# Reshaping a minibinder for a Mucoraceae protein

The starting design was a 67-residue, three-helix minibinder against a reverse transcriptase zinc-binding domain-containing protein from Mucoraceae.

Target sequence: MGPPLRLPVHLRLSPASWRLFWSLDMPVKAFTPWWSLLHDRVAHHLWCHRVVPAKVPSPTCALCGLAPEDLYHFVVGCPFKTHYWRDVVSSLSLQDLLPTGMAFWTALNSLCSQDMVILDEDVLVSLGAPYSTLWKYHWRCVINTEPWISTAAMNMFRQNHNLFYSFTSISSASDQVGTLALPSINS

Starting binder: MEKVSEEEETKALSDLLNAFEELHDKDNPTPEDYDTIDELFDTAKELAPGNIIETYFKGIKLVLKVL

Computed backbone of the complex, before any changes:
Amino acid sequence: MGPPLRLPVHLRLSPASWRLFWSLDMPVKAFTPWWSLLHDRVAHHLWCHRVVPAKVPSPTCALCGLAPEDLYHFVVGCPFKTHYWRDVVSSLSLQDLLPTGMAFWTALNSLCSQDMVILDEDVLVSLGAPYSTLWKYHWRCVINTEPWISTAAMNMFRQNHNLFYSFTSISSASDQVGTLALPSINS
Amino acid sequence: MEKVSEEEETKALSDLLNAFEELHDKDNPTPEDYDTIDELFDTAKELAPGNIIETYFKGIKLVLKVL
């Protein structure tokens, strides 16, 4: 089964979905890789091969060597990325909502579950660290000619997850509703 | 295919790289900042197709330093 079809960039997300994306409470380091995905600004190996075949004579994934690296392969289809997403879904306890790499692909490209239901903002925010980590580690491996090591990828994910989110403060605040100071903005 | 001057190619690539640098320096980038990068990328892709990949990777490396 091939990857799902992607709409053109200007139709990929509805205006409401774009407003949701820009409203996500994530650091810059999570936005830029995700925006790049949504806008076809990922220089995956197949694209590089098509643009400059003399300099990039093969479209084959530099990490696995098994298939052309199109965008789906870059994000999910590479065996190293498939394994990574399996570990991420376990770590985030999202197996019921996002059980597969294809579910992460759909969530990243549409902000929806595979049933095409808009995901909760908290779920979407939680995707920032694992995708940012995948993007950063991929380029580190390719640029430095280093192998993808699954334990290293997961260690980077855990570090970035902790840096992106104040999980200890948020957990304490939600346990003690009566003491939580809410923002003064109208919601 | 119309010949694009070296000056036009250089400016398109420089503008794109400068936009990545500006994004790197911001604490809270806006959708407009990303729209600017998107427009400059399309311009550079049209005017300097042979060099856009190198400039894109320079931009990625700047973003990676922030990340």
């Amino acid at each position: 089964m091939g990857p799902p079809l992607r709409l053109p960039v200007h139709l990929r997300l509805s205006p409401a979905s774009w407003r949701l994306f820009w409203s996500l409470d994530m650091p810059v380091k999570a936005f830029t890789p995700w925006w790049s995905l949504l806008h076809d600004r990922v220089a995956h190996h197949l694209w590089c091969h098509r643009v400059v075949p003399a300099k990039v004579p093969s479209p084959t994934c530099a990490l696995c060597g098994l298939a052309p690296e199109d965008l789906y392969h870059f994000v999910v289809g590479c065996p190293f990325k498939t394994h990574y997403w399996r570990d991420v879904v376990s770590s985030l306890s999202l197996q019921d909502l996002l059980p597969t790499g294809m579910a992460f692909w759909t969530a990243l490209n549409s902000l929806c579950s595979q049933d095409m239901v808009i995901l909760d903002e908290d779920v979407l925010v939680s995707l920032g660290a694992p995708y940012s980590t995948l993007w950063k580690y991929h380029w580190r491996c390719v640029i430095n000619t280093e192998p993808w090591i699954s334990t290293a990828a997961m260690n980077m994910f855990r570090q970035n997850h902790n840096l992106f989110y104040s999980f200890t403060s948020i957990s304490s605040a939600s346990d003690q509703v009566g003491t939580l100071a809410l923002p003064s903005i109208n919601s | 295919m119309e010949k694009v001057s070296e000056e036009e190619e250089t400016k398109a690539l420089s503008d794109l790289l400068n936009a990545f640098e500006e994004l790197h320096d911001k604490d809270n980038p806006t959708p407009e900042d990303y729209d600017t990068i998107d427009e400059l990328f399309d311009t550079a892709k049209e005017l300097a197709p042979g060099n856009i990949i190198e400039t894109y990777f320079k931009g990625i490396k700047l973003v990676l330093k922030v990340l």

All structures and effects described here came from structure prediction, and binding was never measured.

Binder helix 2 lay across target W22, T32 and W35, with its acidic D38 and D42 paired to target R41. Helix 3 ran from target W47, C48 and V52 to a patch around target W135, K136 and W139. Each step was compared with the reference, meaning the best design up to that point.

## E to A at position 22, L to I at position 23, L to N at position 64

Together, these substitutions were predicted to strengthen binding, and the variant became the reference. In helix 1, position 22 had no lasting target contact in either form, and position 23 only grazed target T32. In helix 3, L64 had rested against target W135, K136 and W139, whereas the polar N64 kept only K136 and added a backbone hydrogen bond to it.

Elsewhere, binder E54 gained a salt bridge to target K55, and binder I53 lost contact with target W47. No single substitution could be given the credit.

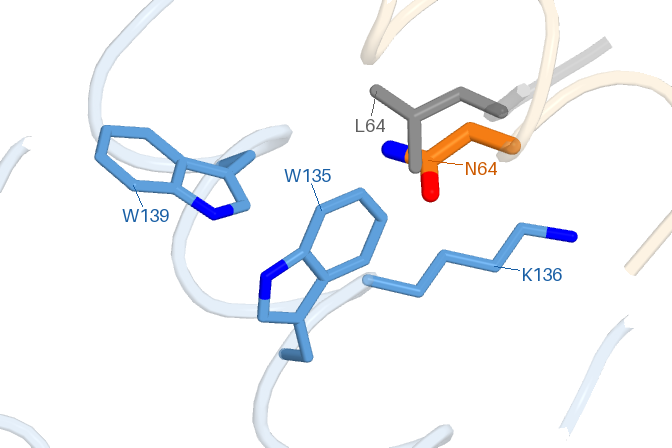
L to N at position 64, with the old side chain gray, the new one orange, and target W135, K136 and W139 blue. Throughout, dashed lines are the polar contacts of just the one model drawn; the discussion ignores those that don't recur across predictions.

## I to W at position 60

Tryptophan at this helix 3 site was predicted to weaken binding, so I60 stayed. The isoleucine had nestled against target W135 and W139, while the variant could not be placed reliably on the target. A bulky indole ring may not have fitted beside those two tryptophans.

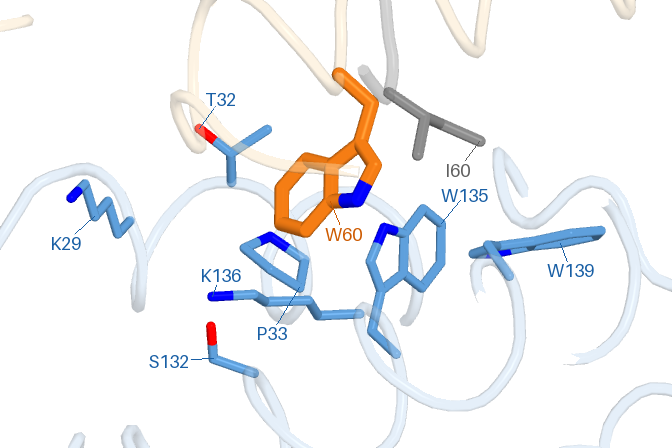
I to W at position 60, near target T32, W135 and W139.

## E to I at position 54

Predicted binding weakened with isoleucine here, and E54 was retained. This helix 3 glutamate had formed a salt bridge with target K55, which a hydrocarbon side chain cannot do. Losing that pairing was a plausible cause, although the variant's placement was uncertain.

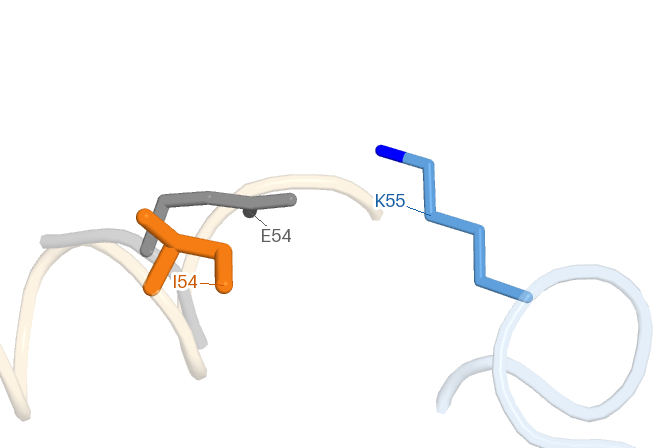
E to I at position 54 beside target K55, with the variant laid onto the earlier design's pose.

## L to N at position 67

Asparagine at the binder's last position was predicted to weaken binding and was dropped. L67 had lain against target K29 and K136, with a backbone hydrogen bond to the latter. No dependable arrangement emerged for the variant. Lysines have long nonpolar stems, which probably suited leucine better than a short amide.

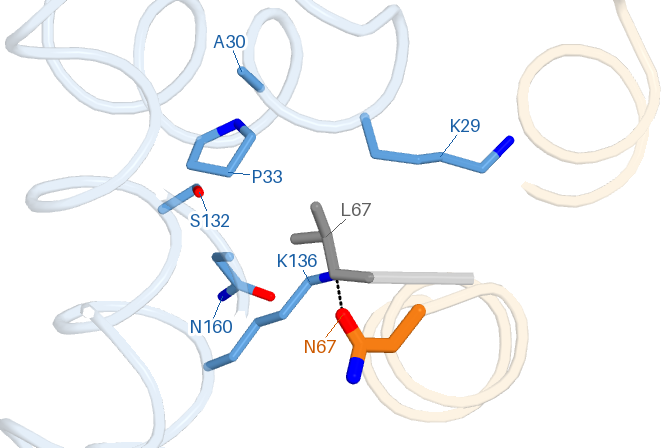
L to N at position 67, near target K29, P33 and K136.

## P to K at position 31, K to E at position 45, I to L at position 53

This combination strengthened predicted binding, and all three substitutions were carried forward. In helix 2, position 31 stayed against target W22, while position 45 exchanged contact with target W47 for a salt bridge to target R41. In helix 3, L53 touched target C48 and V52, as isoleucine had.

Binder H24 also gained a hydrogen bond to target T32, and binder F41 traded target W47 for W35. Another acid beside the target's arginine made chemical sense, but its contribution was not isolated.

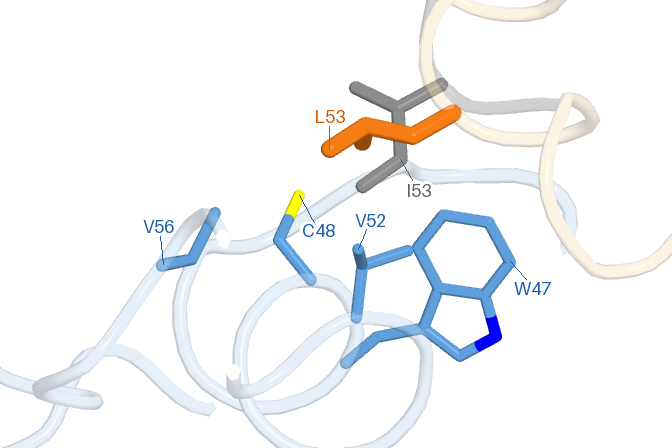
I to L at position 53, among target W47, C48, V52 and V56.

## Y to V at position 34

Valine was predicted to weaken binding greatly, leaving the reference unchanged. From helix 2, Y34 had reached target W22, F31, T32 and W35 and hydrogen-bonded to T32. The variant had no trustworthy placement, perhaps because valine was too short to fill this aromatic site and lacked a hydroxyl.

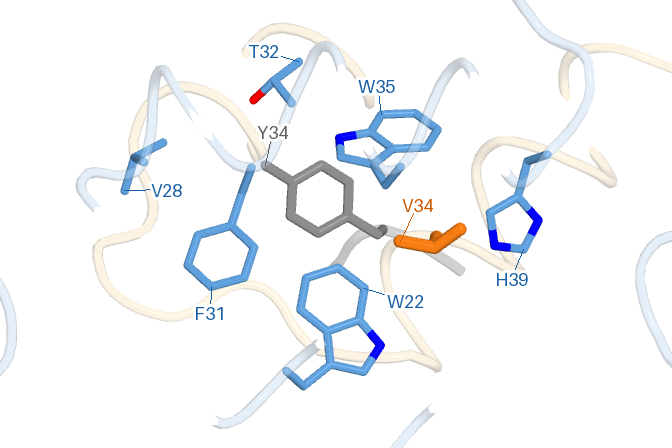
Y to V at position 34, with target W22, F31, T32 and W35.

## K to Y at position 31

Predicted binding fell sharply with tyrosine at this helix 2 position, so K31 remained. Both side chains leaned on target W22, and binder N64 gained a hydrogen bond to the backbone of target K136. These contacts did not explain the loss.

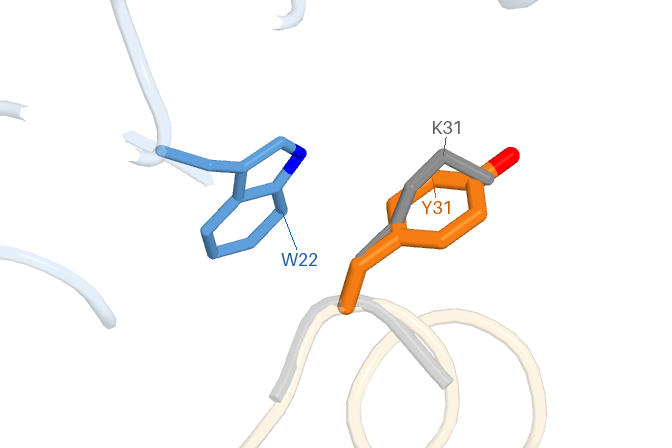
K to Y at position 31, next to target W22.

## V to Q at position 66

This step, at the end of helix 3, was predicted to weaken binding and was set aside. V66 had only brushed target K29, whereas Q66 made a backbone hydrogen bond to it. Binder Y56 also gained contact with target V42 and a hydrogen bond to its backbone. The added contacts left the decline unexplained.

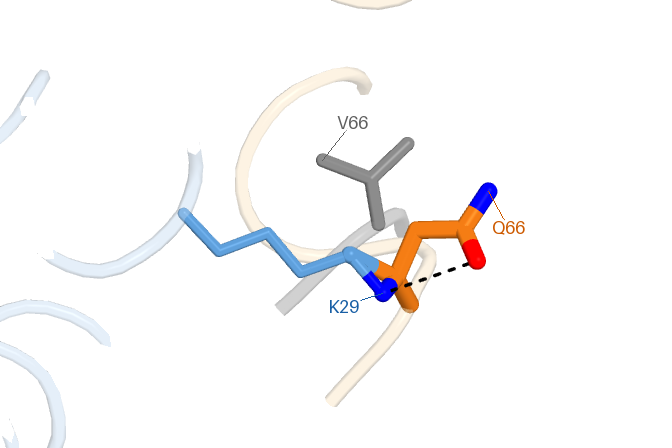
V to Q at position 66, beside target K29.

## N to Q at position 64

Lengthening this helix 3 amide weakened predicted binding, and N64 was kept. Both residues touched target K136 and formed a hydrogen bond with it involving the backbone. With contacts so similar, the cause was unclear.

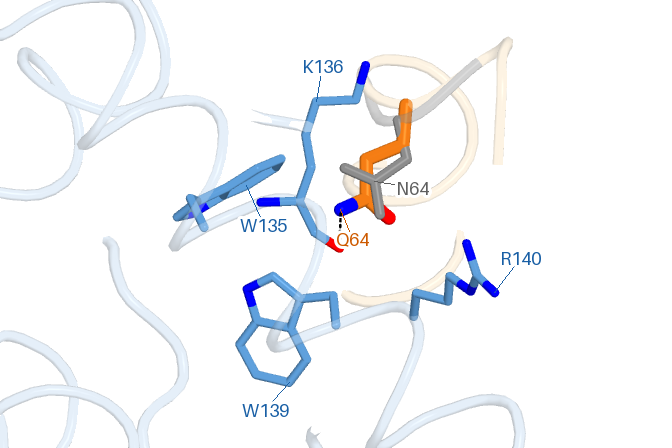
N to Q at position 64, near target W135, K136, W139 and R140.

## K to P at position 31, F to L at position 57, N to L at position 64

The three substitutions were jointly predicted to weaken binding, and none was adopted. P31 met target W22 as lysine had. In helix 3, L57 kept target W139 but lost phenylalanine's contact with target I143. L64 still touched target K136 and gained target W139, but gave up the hydrogen bond. Binder F41 also parted from target W35. The loss could not be assigned to any one change.

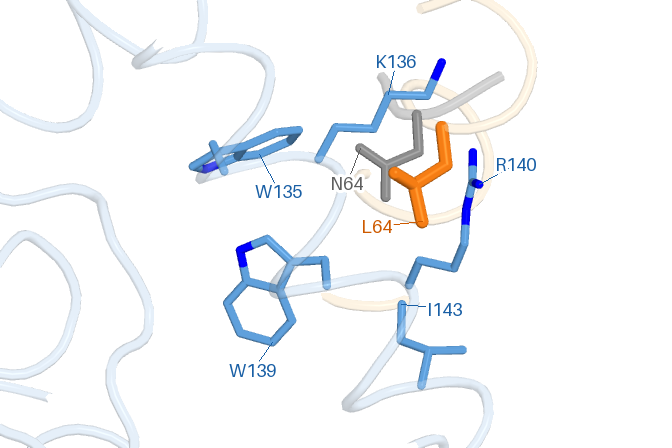
N to L at position 64, with target W135, K136, W139 and I143.

## I to V at position 52

A large drop in predicted binding followed this small helix 3 substitution, so I52 stayed. It had sat against target W47, and the valine variant found no convincing placement. Valine is just one carbon smaller, which suggested that reach toward the tryptophan mattered.

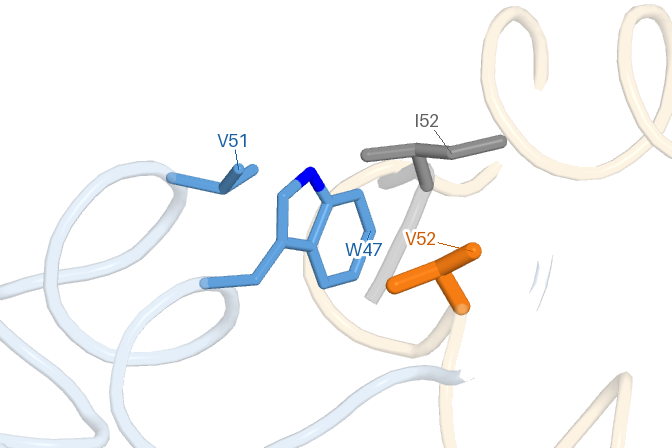
I to V at position 52, beside target W47 and V51.

## G to A at position 59

Alanine was predicted to strengthen binding and entered the reference. Neither residue contacted the target consistently. Binder F57 lost target I143, and binder N64 lost its backbone hydrogen bond to target K136, so the contacts offered no reason for the gain. Alanine favors helices more than glycine does and may have steadied helix 3.

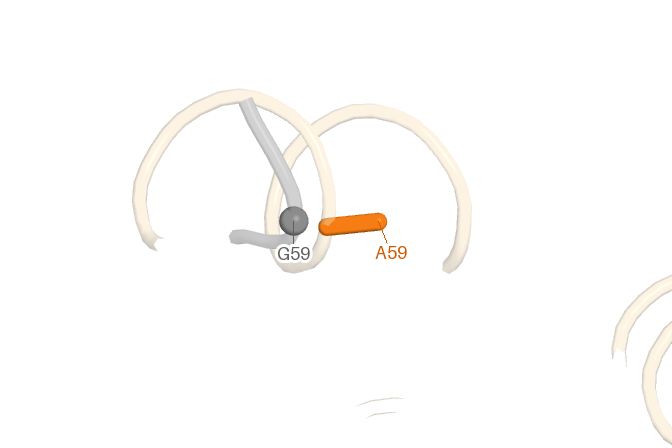
G to A at position 59, with no target residue close enough to be drawn.

## Y to F at position 34

Removing the tyrosine hydroxyl was predicted to weaken binding, and Y34 was retained. F34 preserved the contacts with target W22, F31, T32 and W35 but lost the hydrogen bonds to T32 and its backbone. Binder F57 meanwhile regained target I143. Since valine had fared far worse than the reference, both ring and hydroxyl appeared to contribute.

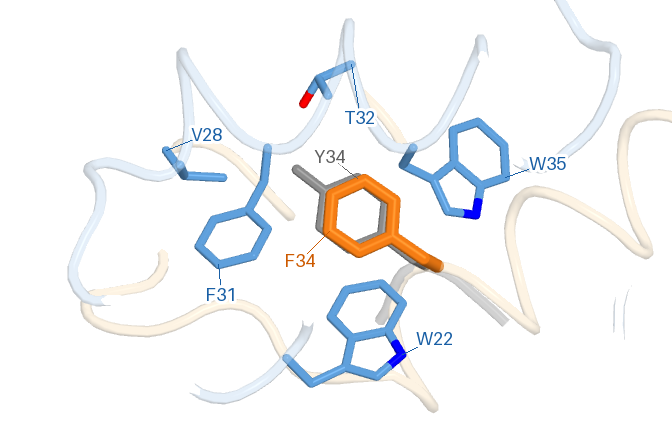
Y to F at position 34, among target W22, F31, T32 and W35.

## F to I at position 20

Predicted binding strengthened with isoleucine in this helix 1 position, giving a new reference. F20 had touched target T32, whereas I20 had no persistent target contact. The smaller residue may have let its neighbors settle better, but the contacts alone did not account for the gain.

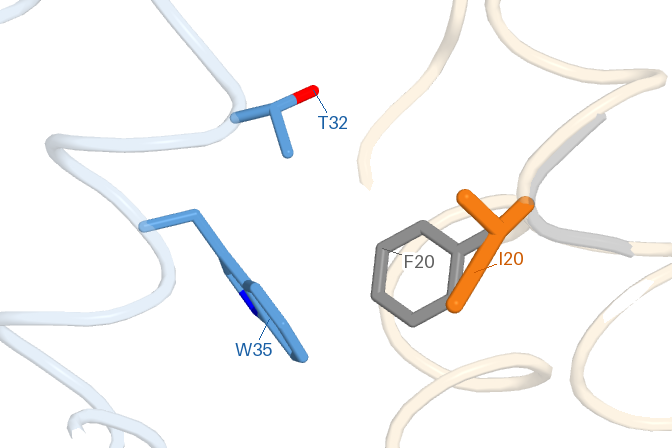
F to I at position 20, near target T32 and W35.

## D to F at position 38, F to L at position 57, L to R at position 67

This set was predicted to weaken binding severely and was discarded. In helix 2, D38 had touched target W35, hydrogen-bonded to target H39, and held target R41 through a salt bridge and a backbone hydrogen bond. Binder F57 had met target C48 and W139, and binder L67 had contacted target K29, P33, W135 and K136.

The variant's placement was unresolved. Removing an acid beside arginine, shrinking an aromatic residue and adding positive charge near lysines could each have hurt.

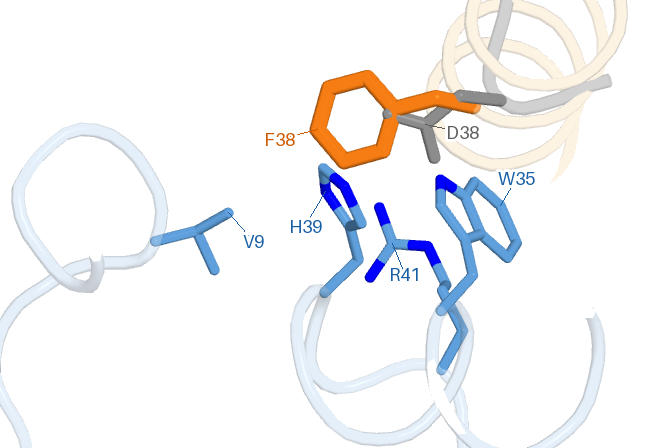
D to F at position 38, with target W35, H39 and R41.

## The final design

The best design was the reference obtained with F to I at position 20. It also carried A22, I23, K31, E45, L53, A59 and N64. It was predicted to bind far more strongly than the starting design, with a confidently modelled interface.

Final binder: MEKVSEEEETKALSDLLNAIEAIHDKDNPTKEDYDTIDELFDTAEELAPGNILETYFKAIKLVNKVL

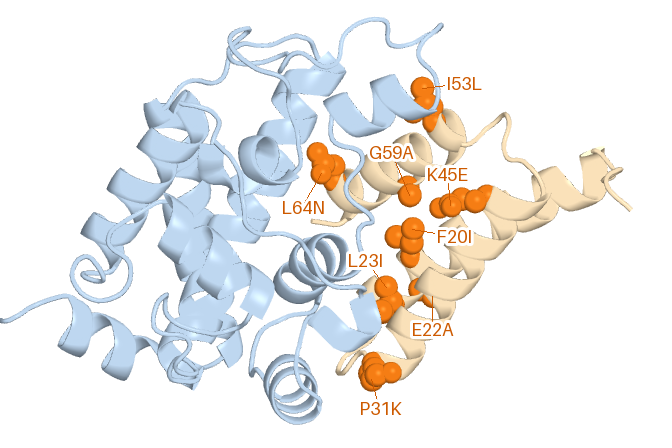
The final complex, with the target pale blue, the binder pale orange, and side chains that differ from the start as orange spheres.

## What this target wants from a binder

On helix 2, the predictions favored tyrosine at position 34, with its ring among target W22, F31 and W35 and its hydroxyl at target T32. The favored design also surrounded target R41 with acids at positions 38, 42 and 45, although none was varied alone.

Along helix 3 and the tail, they favored nonpolar side chains of suitable size: I52 against target W47, I60 against target W139, and L67 against target K29 and K136. Binder Y56 and F57 supplied aromatic contacts, while glutamate was preferred to isoleucine at position 54 and asparagine to glutamine at 64. Without steady target contact, binder A59 and I20 also helped.

The predictions disfavored shrinking binder position 34 or 52, tryptophan at 60, tyrosine at 31, and the amides tried at 66 and 67. Extra contacts alone were an unreliable guide to stronger predicted binding.